# Side-chain swaps in an antibody Fv against ThiS

The target is the thiamine biosynthesis protein ThiS from Eubacteriales.

Target sequence: MRVIVNGREEILAEGLPLRDFIHSKGLVPEAYVFMLNDRVLARDELDRIFLKENDRLEILRFVGGG

Starting Fv, numbered sequentially along each chain: VH: QVQLQQSGAELARPGASVKLSCKASGYDFTKSIMQWLKQRPGQGLEWIGAILPYDGSTKFTQKFKDKATLTADKSSTTAYMQLSSLASEDSAVYYCARRHVATPEGVYWGQGTTLTVSS VL: QAVVTQESALTTSPGETVTLTCRSSTGAITEDHDANWVQEKPDHLFTGLIGGTTKRNPGVPARFSGSLIGDKAALIITGAQTEDEAIYFCALVINDTSVFGGGTKLTVL

A model of the two together, with the target as the first chain:
Amino acid sequence: MRVIVNGREEILAEGLPLRDFIHSKGLVPEAYVFMLNDRVLARDELDRIFLKENDRLEILRFVGGG
Amino acid sequence: QVQLQQSGAELARPGASVKLSCKASGYDFTKSIMQWLKQRPGQGLEWIGAILPYDGSTKFTQKFKDKATLTADKSSTTAYMQLSSLASEDSAVYYCARRHVATPEGVYWGQGTTLTVSS
Amino acid sequence: QAVVTQESALTTSPGETVTLTCRSSTGAITEDHDANWVQEKPDHLFTGLIGGTTKRNPGVPARFSGSLIGDKAALIITGAQTEDEAIYFCALVINDTSVFGGGTKLTVL
């Protein structure tokens, strides 16, 4: 399936759990904010999210420069 | 247009607390991180911490963990920073600055609030 | 504790290209440091210029650009204007905190 991650297309396994995607990128979830289709995800909902065709995922560090 | 309107100058005595406000407009308040910074003359800029108004989660520079408390009111789109146990070194200009969650280049600054702590 | 170092002062002339640099005591600056550039004008007027190393804030003139050059982050002003006279801060994400440099005072004669 096709997903847009930080403005770039990625081809992912069908129905990939978001948690598995985050781990595959080596990310510690507590350091980041996850936004799915213009909605910021709460910490406790990350485990319930499955990525779908044409999802837009933004991954932003909670702490940014500036 | 993104605008951050900070509360007016504060005069406080040592040992007191003060609550500074930052009224946001022109964007979705819940989809952005609000951060707070301190500027003293000759000291440069220090990052205090940040809040995500969506869920109230916060992060702090270690120095400020016991000094500052960050909150956000989604209904009034206003962020707050409370500074406790005020001392002379807390005299500074304090800024709020907004970052868009999806893009780092969207940092916008408030006009600053001057805090003076004097005996 | 990490230290972010900038030139204390630089002087340029209108129309010249000037490069401001930002260095981290922890090593080479990468995209993961999320370099940001902020302009301070009198009196405490802060304007965000660049985020994510290269991304101009909306409304920031095209003469401002950001990049990585060697181990450093850089702010490049191509064709400096007299109104660009200001203090420029860089900030980096280091150890899950934002760390500011001391600022560069740019004089435009």

All structures and binding outcomes are computational predictions, and none has been measured.

## Heavy T58V and R99L, light A91S and D96S

In the starting design, the initial reference, heavy Arg99 (CDR-H3) hydrogen-bonds to the backbone of target Arg61 and lies against Gly64. Light Ala91 (CDR-L3) contacts target Gly65, while heavy Thr58 and light Asp96 graze Phe62 and Val63, respectively.

Predicted binding is sharply reduced. The variant cannot be placed reliably on the target. Leucine lacks arginine's hydrogen-bond donors, a possible cause, although no swap is isolated.

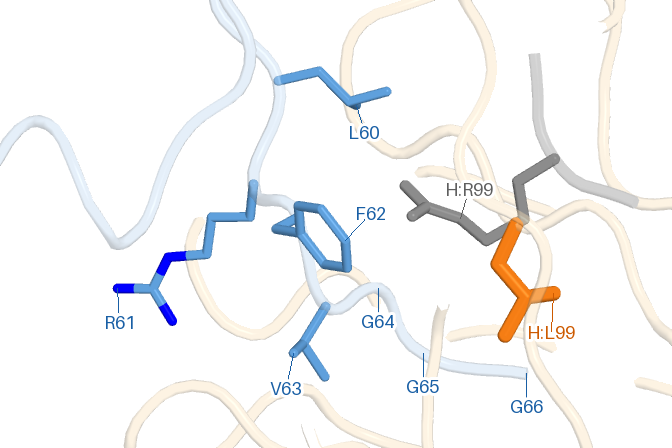
Heavy R99L near target Leu60–Gly66, overlaid on the earlier pose, with the old side chain gray, the new one orange and the target blue. Throughout, dashed lines are the polar contacts of just the one model drawn; the discussion ignores those that don't recur across predictions.

## Heavy Y54A, E105Q and G106E, light V93A

Heavy Tyr54 (CDR-H2) contacts target Val40 and bonds to its backbone. Light Val93 (CDR-L3) meets target Arg61, Val63 and Gly64. Heavy Glu105 and Gly106 make no lasting contact.

This variant ranks far higher and becomes the reference. Heavy Ala54 still touches Val40, and light Ala93 keeps only Gly64. Heavy Leu52 now reaches Val40, and heavy Asp55 engages Ala42 and the Arg43 backbone. Smaller side chains may let the loops settle closer.

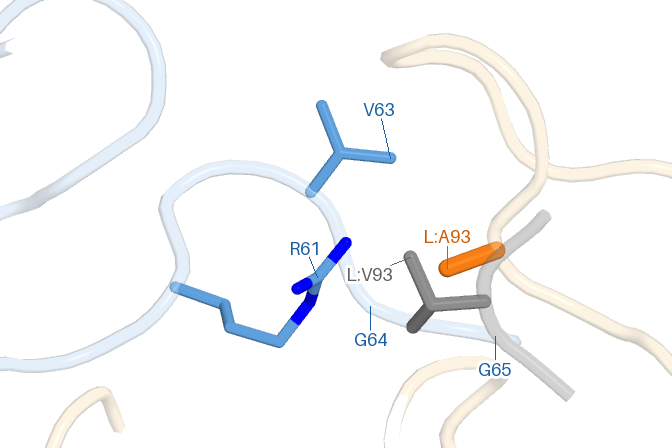
Light V93A beside target Arg61 and Val63–Gly65.

## Heavy T103V, light T97V

Heavy Thr103 (CDR-H3) has no stable contact, and light Thr97 (CDR-L3) brushes target Val63.

Predicted binding is improved, and both swaps are carried forward. Neither valine adds contacts, but heavy Ala102 gains target Leu60, and light Asp34 gains packing with Arg61 and Gly65. Light Ser98 loses two backbone bonds. Any benefit is probably indirect, through loop shape.

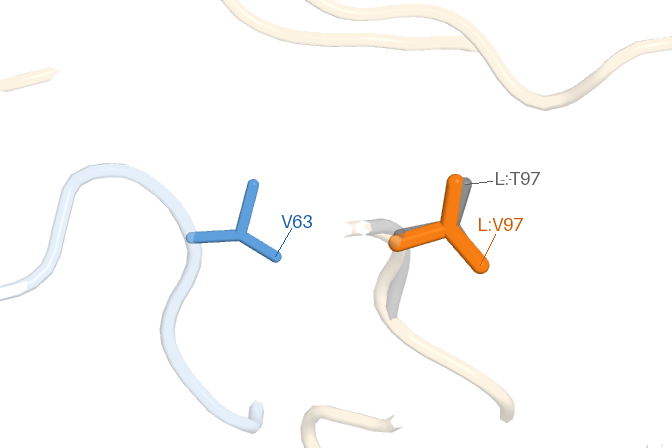
Light T97V beside target Val63.

## Heavy S57E and R99W, light D34W and A91Q

Heavy Arg99 bonds to the backbone of target Arg61 and Phe62. Light Asp34 (CDR-L1) contacts Arg61 and Gly64 and bonds to Gly65. Heavy Ser57 and light Ala91 touch the target only lightly.

The variant ranks far lower. The pose shifts, neither tryptophan retains those bonds, and heavy Gln35 loses its bond to target Gly66. Bulky rings probably crowd the site holding the target's C-terminal glycine tail.

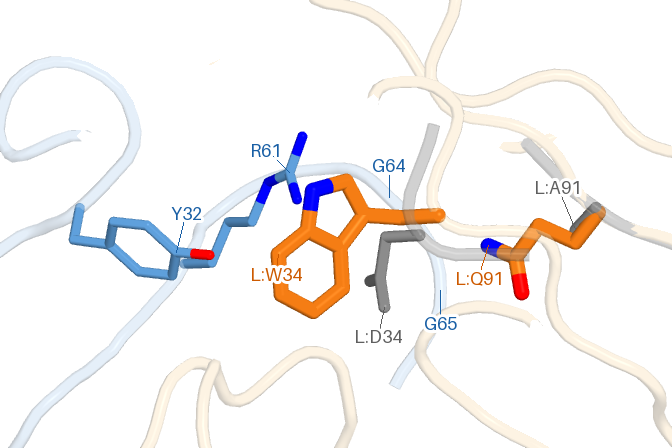
Light D34W and A91Q near target Tyr32, Arg61, Gly64 and Gly65, with the old binder overlaid on the new pose.

## Heavy I33L, I51E, D55E and V107Y

Heavy Ile33 (CDR-H1) rests on target Phe62, which heavy Ile51 grazes. Heavy Asp55 engages Ala42 and the Arg43 backbone, and heavy Val107 skims Gly66.

Predicted binding is greatly reduced. Heavy Glu55 forms a salt bridge with Arg43 and heavy Tyr107 bonds to Gly66, but heavy Arg99 and light Asp32 lose their bonds to target Arg61. Charge at the normally buried heavy position 51 may also disturb the loop.

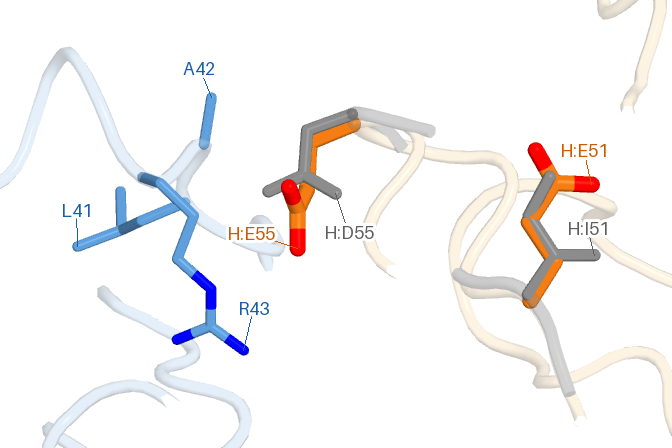
Heavy D55E and I51E with target Leu41–Arg43.

## Heavy R99Q, light D34S

Heavy Arg99 and light Asp34 together hold the target between Arg61 and Gly65.

With both shortened, the variant ranks lower. The new residues each bond to the Gly64 backbone, while the bonds to Arg61 and heavy Gln35's bond to Gly66 disappear. Polarity alone seems insufficient, and reach or charge may matter too.

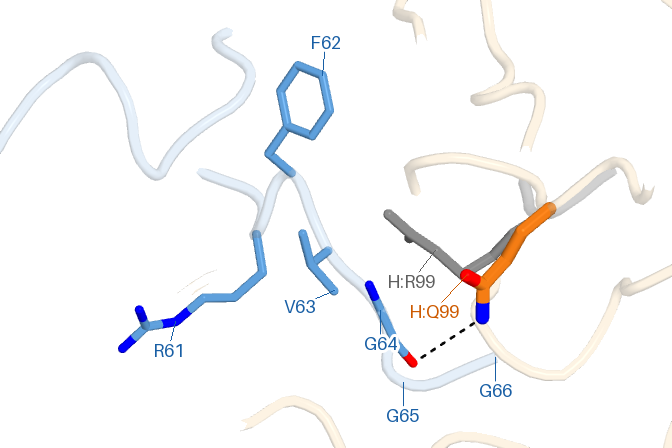
Heavy R99Q along target Arg61–Gly66.

## Heavy D55E, light A91V

Heavy Asp55 bonds to the backbone of target Arg43, and light Ala91 sits just beside Gly65 and Gly66.

Predicted binding is reduced. Heavy Glu55 again trades the backbone bond for a salt bridge, and light Val91 presses on both glycines. Light Ser98 switches its bond from Gly65 to Gly64. An exposed salt bridge may be a poor exchange, or valine may nudge the tail.

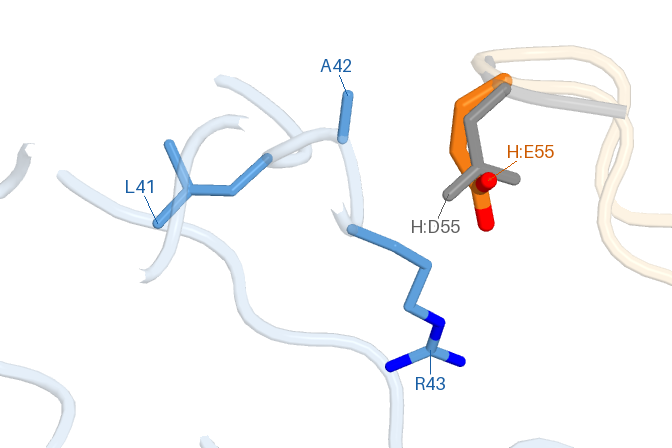
Heavy D55E beside target Leu41–Arg43.

## Heavy I33F and D55Q, light L92Y and A93F

Heavy Ile33 contacts target Phe62, and heavy Asp55 holds Ala42 and Arg43. Light Leu92 skims Gly65, and light Ala93 meets Gly64.

The variant falls far below the reference. Both phenylalanines spread over target Phe62 and Val63, and heavy Gln55 bonds to Leu41 instead. Heavy Lys59 loses Glu30 and Val63, and heavy Gln35 loses Gly66. The rings may displace existing contacts.

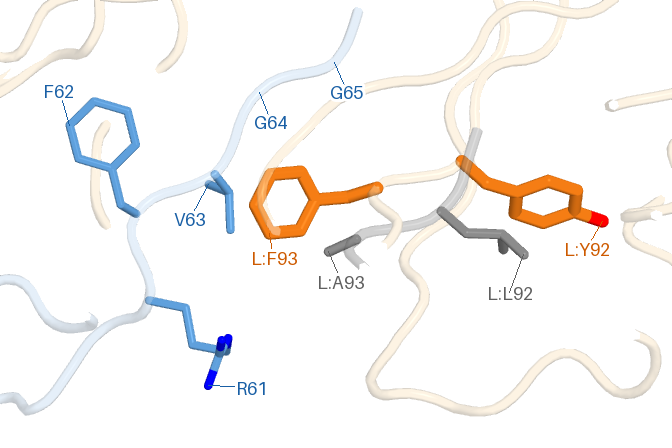
Light A93F and L92Y along target Arg61–Gly65.

## Heavy A54Q and D55A, light N36I and V97A

Heavy Ala54 and Asp55 cover target Val40, Ala42 and Arg43. Light Asn36 (CDR-L1) lies against Gly65 and Gly66, and light Val97 brushes Val63.

A large reduction in predicted binding follows. Heavy Gln54 bonds to the Val40 backbone, but heavy Ala55 cannot bond to Arg43. Heavy Lys59 and Arg99 lose their bonds to Glu30 and Arg61. Light Ile36 still contacts the tail but may suit its polar backbone poorly.

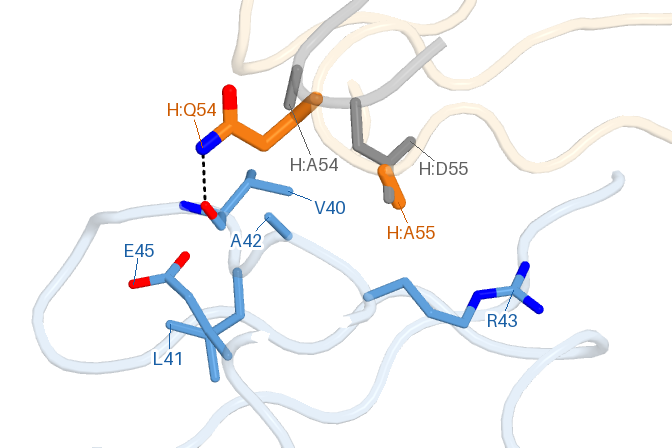
Heavy D55A and A54Q near target Val40–Arg43 and Glu45.

## Heavy I33L, S57G and R99H, light S98E

Heavy Ile33 and, faintly, Ser57 touch target Phe62. Heavy Arg99 and light Ser98 (CDR-L3) bond to the target backbone at Arg61, Phe62 and Gly65.

This combination ranks much lower. Heavy Leu33 keeps Phe62, but heavy His99 makes no lasting contact and light Glu98 merely touches Val63. Losing backbone bonds from both chains probably loosens the tail.

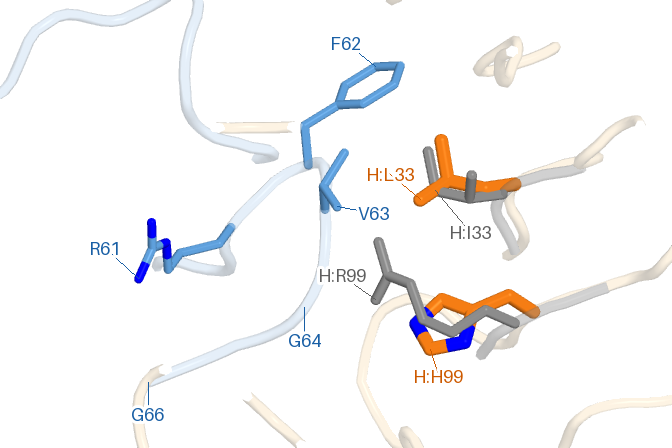
Heavy R99H and I33L near target Arg61–Gly64 and Gly66.

## Light N36D and A93L

Light Asn36 contacts target Gly65 and Gly66, and light Ala93 contacts Gly64.

Predicted binding is reduced. Light Asp36 adds a bond to Gly66, while light Leu93 meets Arg61 and Val63 in place of Gly64. Light Asp32 and Asp34 both lose Arg61, suggesting that leucine intrudes there.

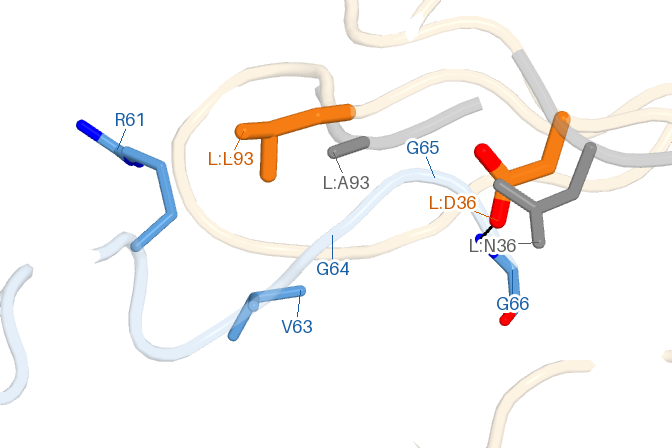
Light A93L and N36D near target Arg61 and Val63–Gly66.

## Heavy L52V, T58V and V101I, light V97L

Heavy Leu52 (CDR-H2) spans target Val33, Val40 and Phe62, and heavy Val101 (CDR-H3) contacts Leu60. Heavy Thr58 and light Val97 are peripheral.

The reference again ranks higher. Heavy Ile101 adds target Met35, but heavy Val52 no longer reaches Val40. Heavy Asp55 loses Ala42 and Arg43, and heavy Lys31 loses its bond to Asp38. Leucine's length may help seat this edge of the interface.

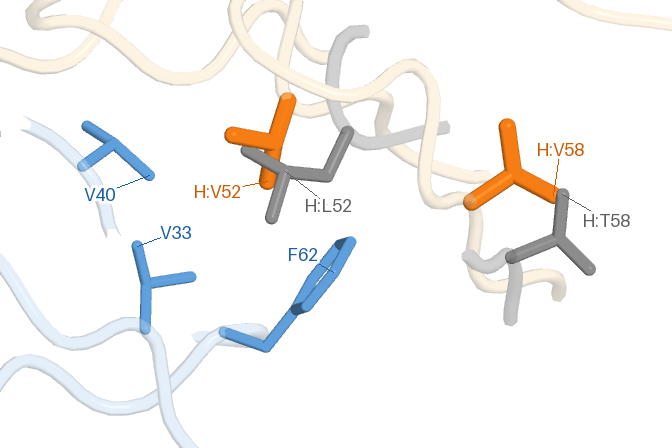
Heavy L52V and T58V with target Val33, Val40 and Phe62.

## Heavy I33F, A50V and A102P, light L92P

Heavy Ile33 and, marginally, Ala50 meet target Phe62. Heavy Ala102 contacts Leu60, and light Leu92 skims Gly65.

The variant ranks lower. Heavy Phe33 and Val50 both lie against Phe62, and heavy Pro102 moves to Met35. Heavy Arg99 and light Asp32 lose their bonds to Arg61. Added bulk or the rigid prolines could be responsible.

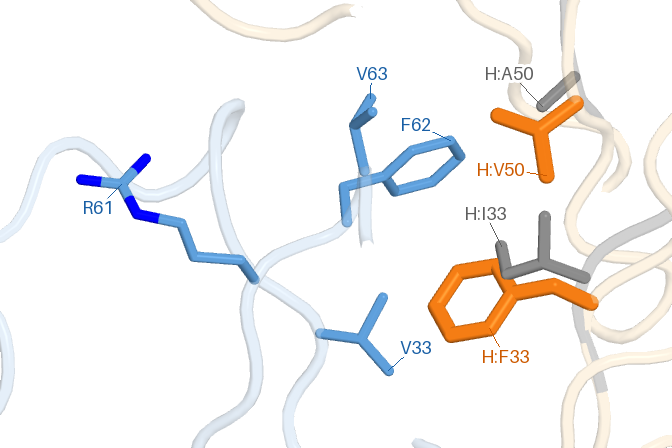
Heavy I33F and A50V near target Val33 and Arg61–Val63.

## Heavy T30D, light D32N, A93V and S98L

Heavy Thr30 grazes target Val40. Light Asp32 bonds through its backbone to Arg61, light Ala93 meets Gly64, and light Ser98 bonds to Gly65.

Predicted binding is reduced. Light Asn32 keeps its bond, and light Val93 regains Arg61 and Val63. Light Leu98 offers packing in place of a hydrogen bond, and light Asp34 loses packing with Arg61 and Gly65. CDR-L3 seems to have little spare room.

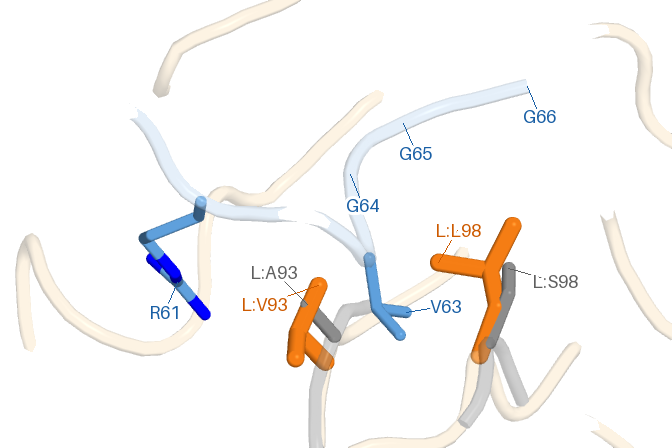
Light A93V and S98L near target Arg61 and Val63–Gly66.

## Heavy K59T, light A91N

Heavy Lys59 (CDR-H2) bonds to the backbone of target Glu30 and lies across Phe62 and Val63. Light Ala91 borders Gly65 and Gly66.

The pair ranks lower. Heavy Thr59 retains only Phe62, probably for lack of reach. Light Asn91 bonds to Gly66 as heavy Gln35 lets go, so one bond simply replaces another.

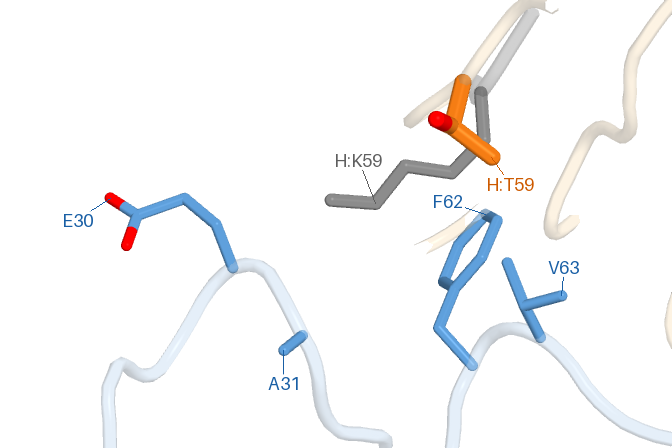
Heavy K59T near target Glu30, Ala31, Phe62 and Val63.

## Heavy A54Y and E106G, light A93V and V97T

These swaps restore starting residues. Heavy Ala54 touches target Val40, light Ala93 meets Gly64, light Val97 brushes Val63, and heavy Glu106 has no lasting contact.

Predicted binding is strongly reduced. Heavy Tyr54 covers Val40 through Ala42, yet heavy Ala102 loses Leu60, and light Asp32 and Asp34 lose Arg61. The remaining swaps, heavy T103V and E105Q, appear insufficient by themselves.

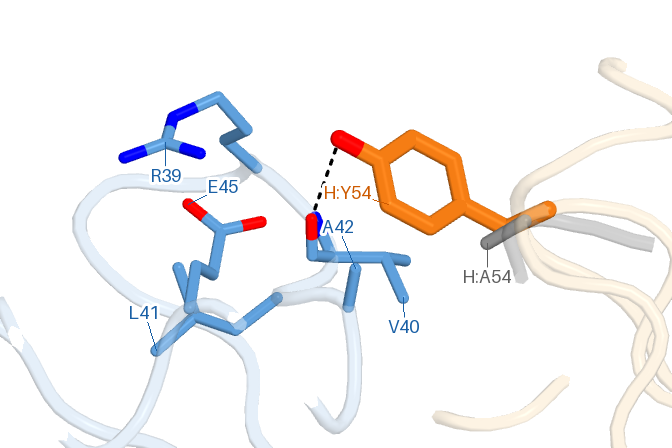
Heavy A54Y near target Arg39–Ala42 and Glu45.

## Heavy A54V and E106S, light H33D and T54S

Heavy Ala54 touches target Val40, and light His33 (CDR-L1) grazes Gly65. Heavy Glu106 and light Thr54 (CDR-L2) make no stable contact.

Predicted binding is improved, making this the reference. Heavy Val54 keeps Val40, which heavy Lys31 now also reaches, and heavy Val107 settles against Gly66. A compact hydrophobic residue may suit Val40, though the contacts do not single out any swap.

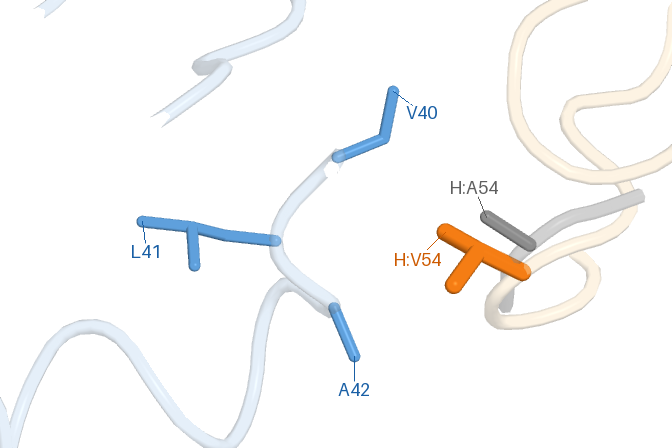
Heavy A54V beside target Val40–Ala42.

## The resulting design

This last variant is the best overall and ranks far above the start, with a confidently predicted interface. It carries heavy Y54V, T103V, E105Q and G106S, and light H33D, T54S, V93A and T97V.

Final sequence: VH: QVQLQQSGAELARPGASVKLSCKASGYDFTKSIMQWLKQRPGQGLEWIGAILPVDGSTKFTQKFKDKATLTADKSSTTAYMQLSSLASEDSAVYYCARRHVAVPQSVYWGQGTTLTVSS VL: QAVVTQESALTTSPGETVTLTCRSSTGAITEDDDANWVQEKPDHLFTGLIGGTSKRNPGVPARFSGSLIGDKAALIITGAQTEDEAIYFCALAINDVSVFGGGTKLTVL

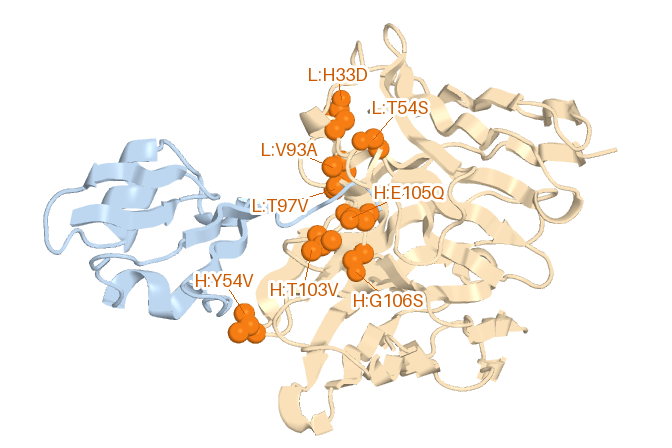
The final complex, with the target pale blue, the binder pale orange and the side chains that differ from the start as orange spheres.

## What the predictions favor

The predictions favor polar groups that hold the backbone of the target's tail, Arg61–Gly66, whose glycines offer no side chains to grip. Heavy Gln35 and Arg99 and light Asp32, Asp34 and Ser98 supply these bonds, with small light Ala91 and Ala93 leaving room.

Target Val33, Val40, Leu60, Phe62 and Val63 suit mostly aliphatic partners: heavy Ile33, Leu52, Val54, Val101 and Ala102, alongside framework Trp47. At the edges, heavy Lys31, Asp55 and Lys59 bond to the backbone of target Asp38, Arg43 and Glu30, respectively.

Because swaps were tested together, individual preferences remain inferences. Every variant that replaces heavy Arg99 or Asp55, or enlarges light Ala91 or Ala93, ranks lower. The predictions also argue against new aromatic bulk near the tail, and against adding contacts at the expense of the backbone bonds to Arg61.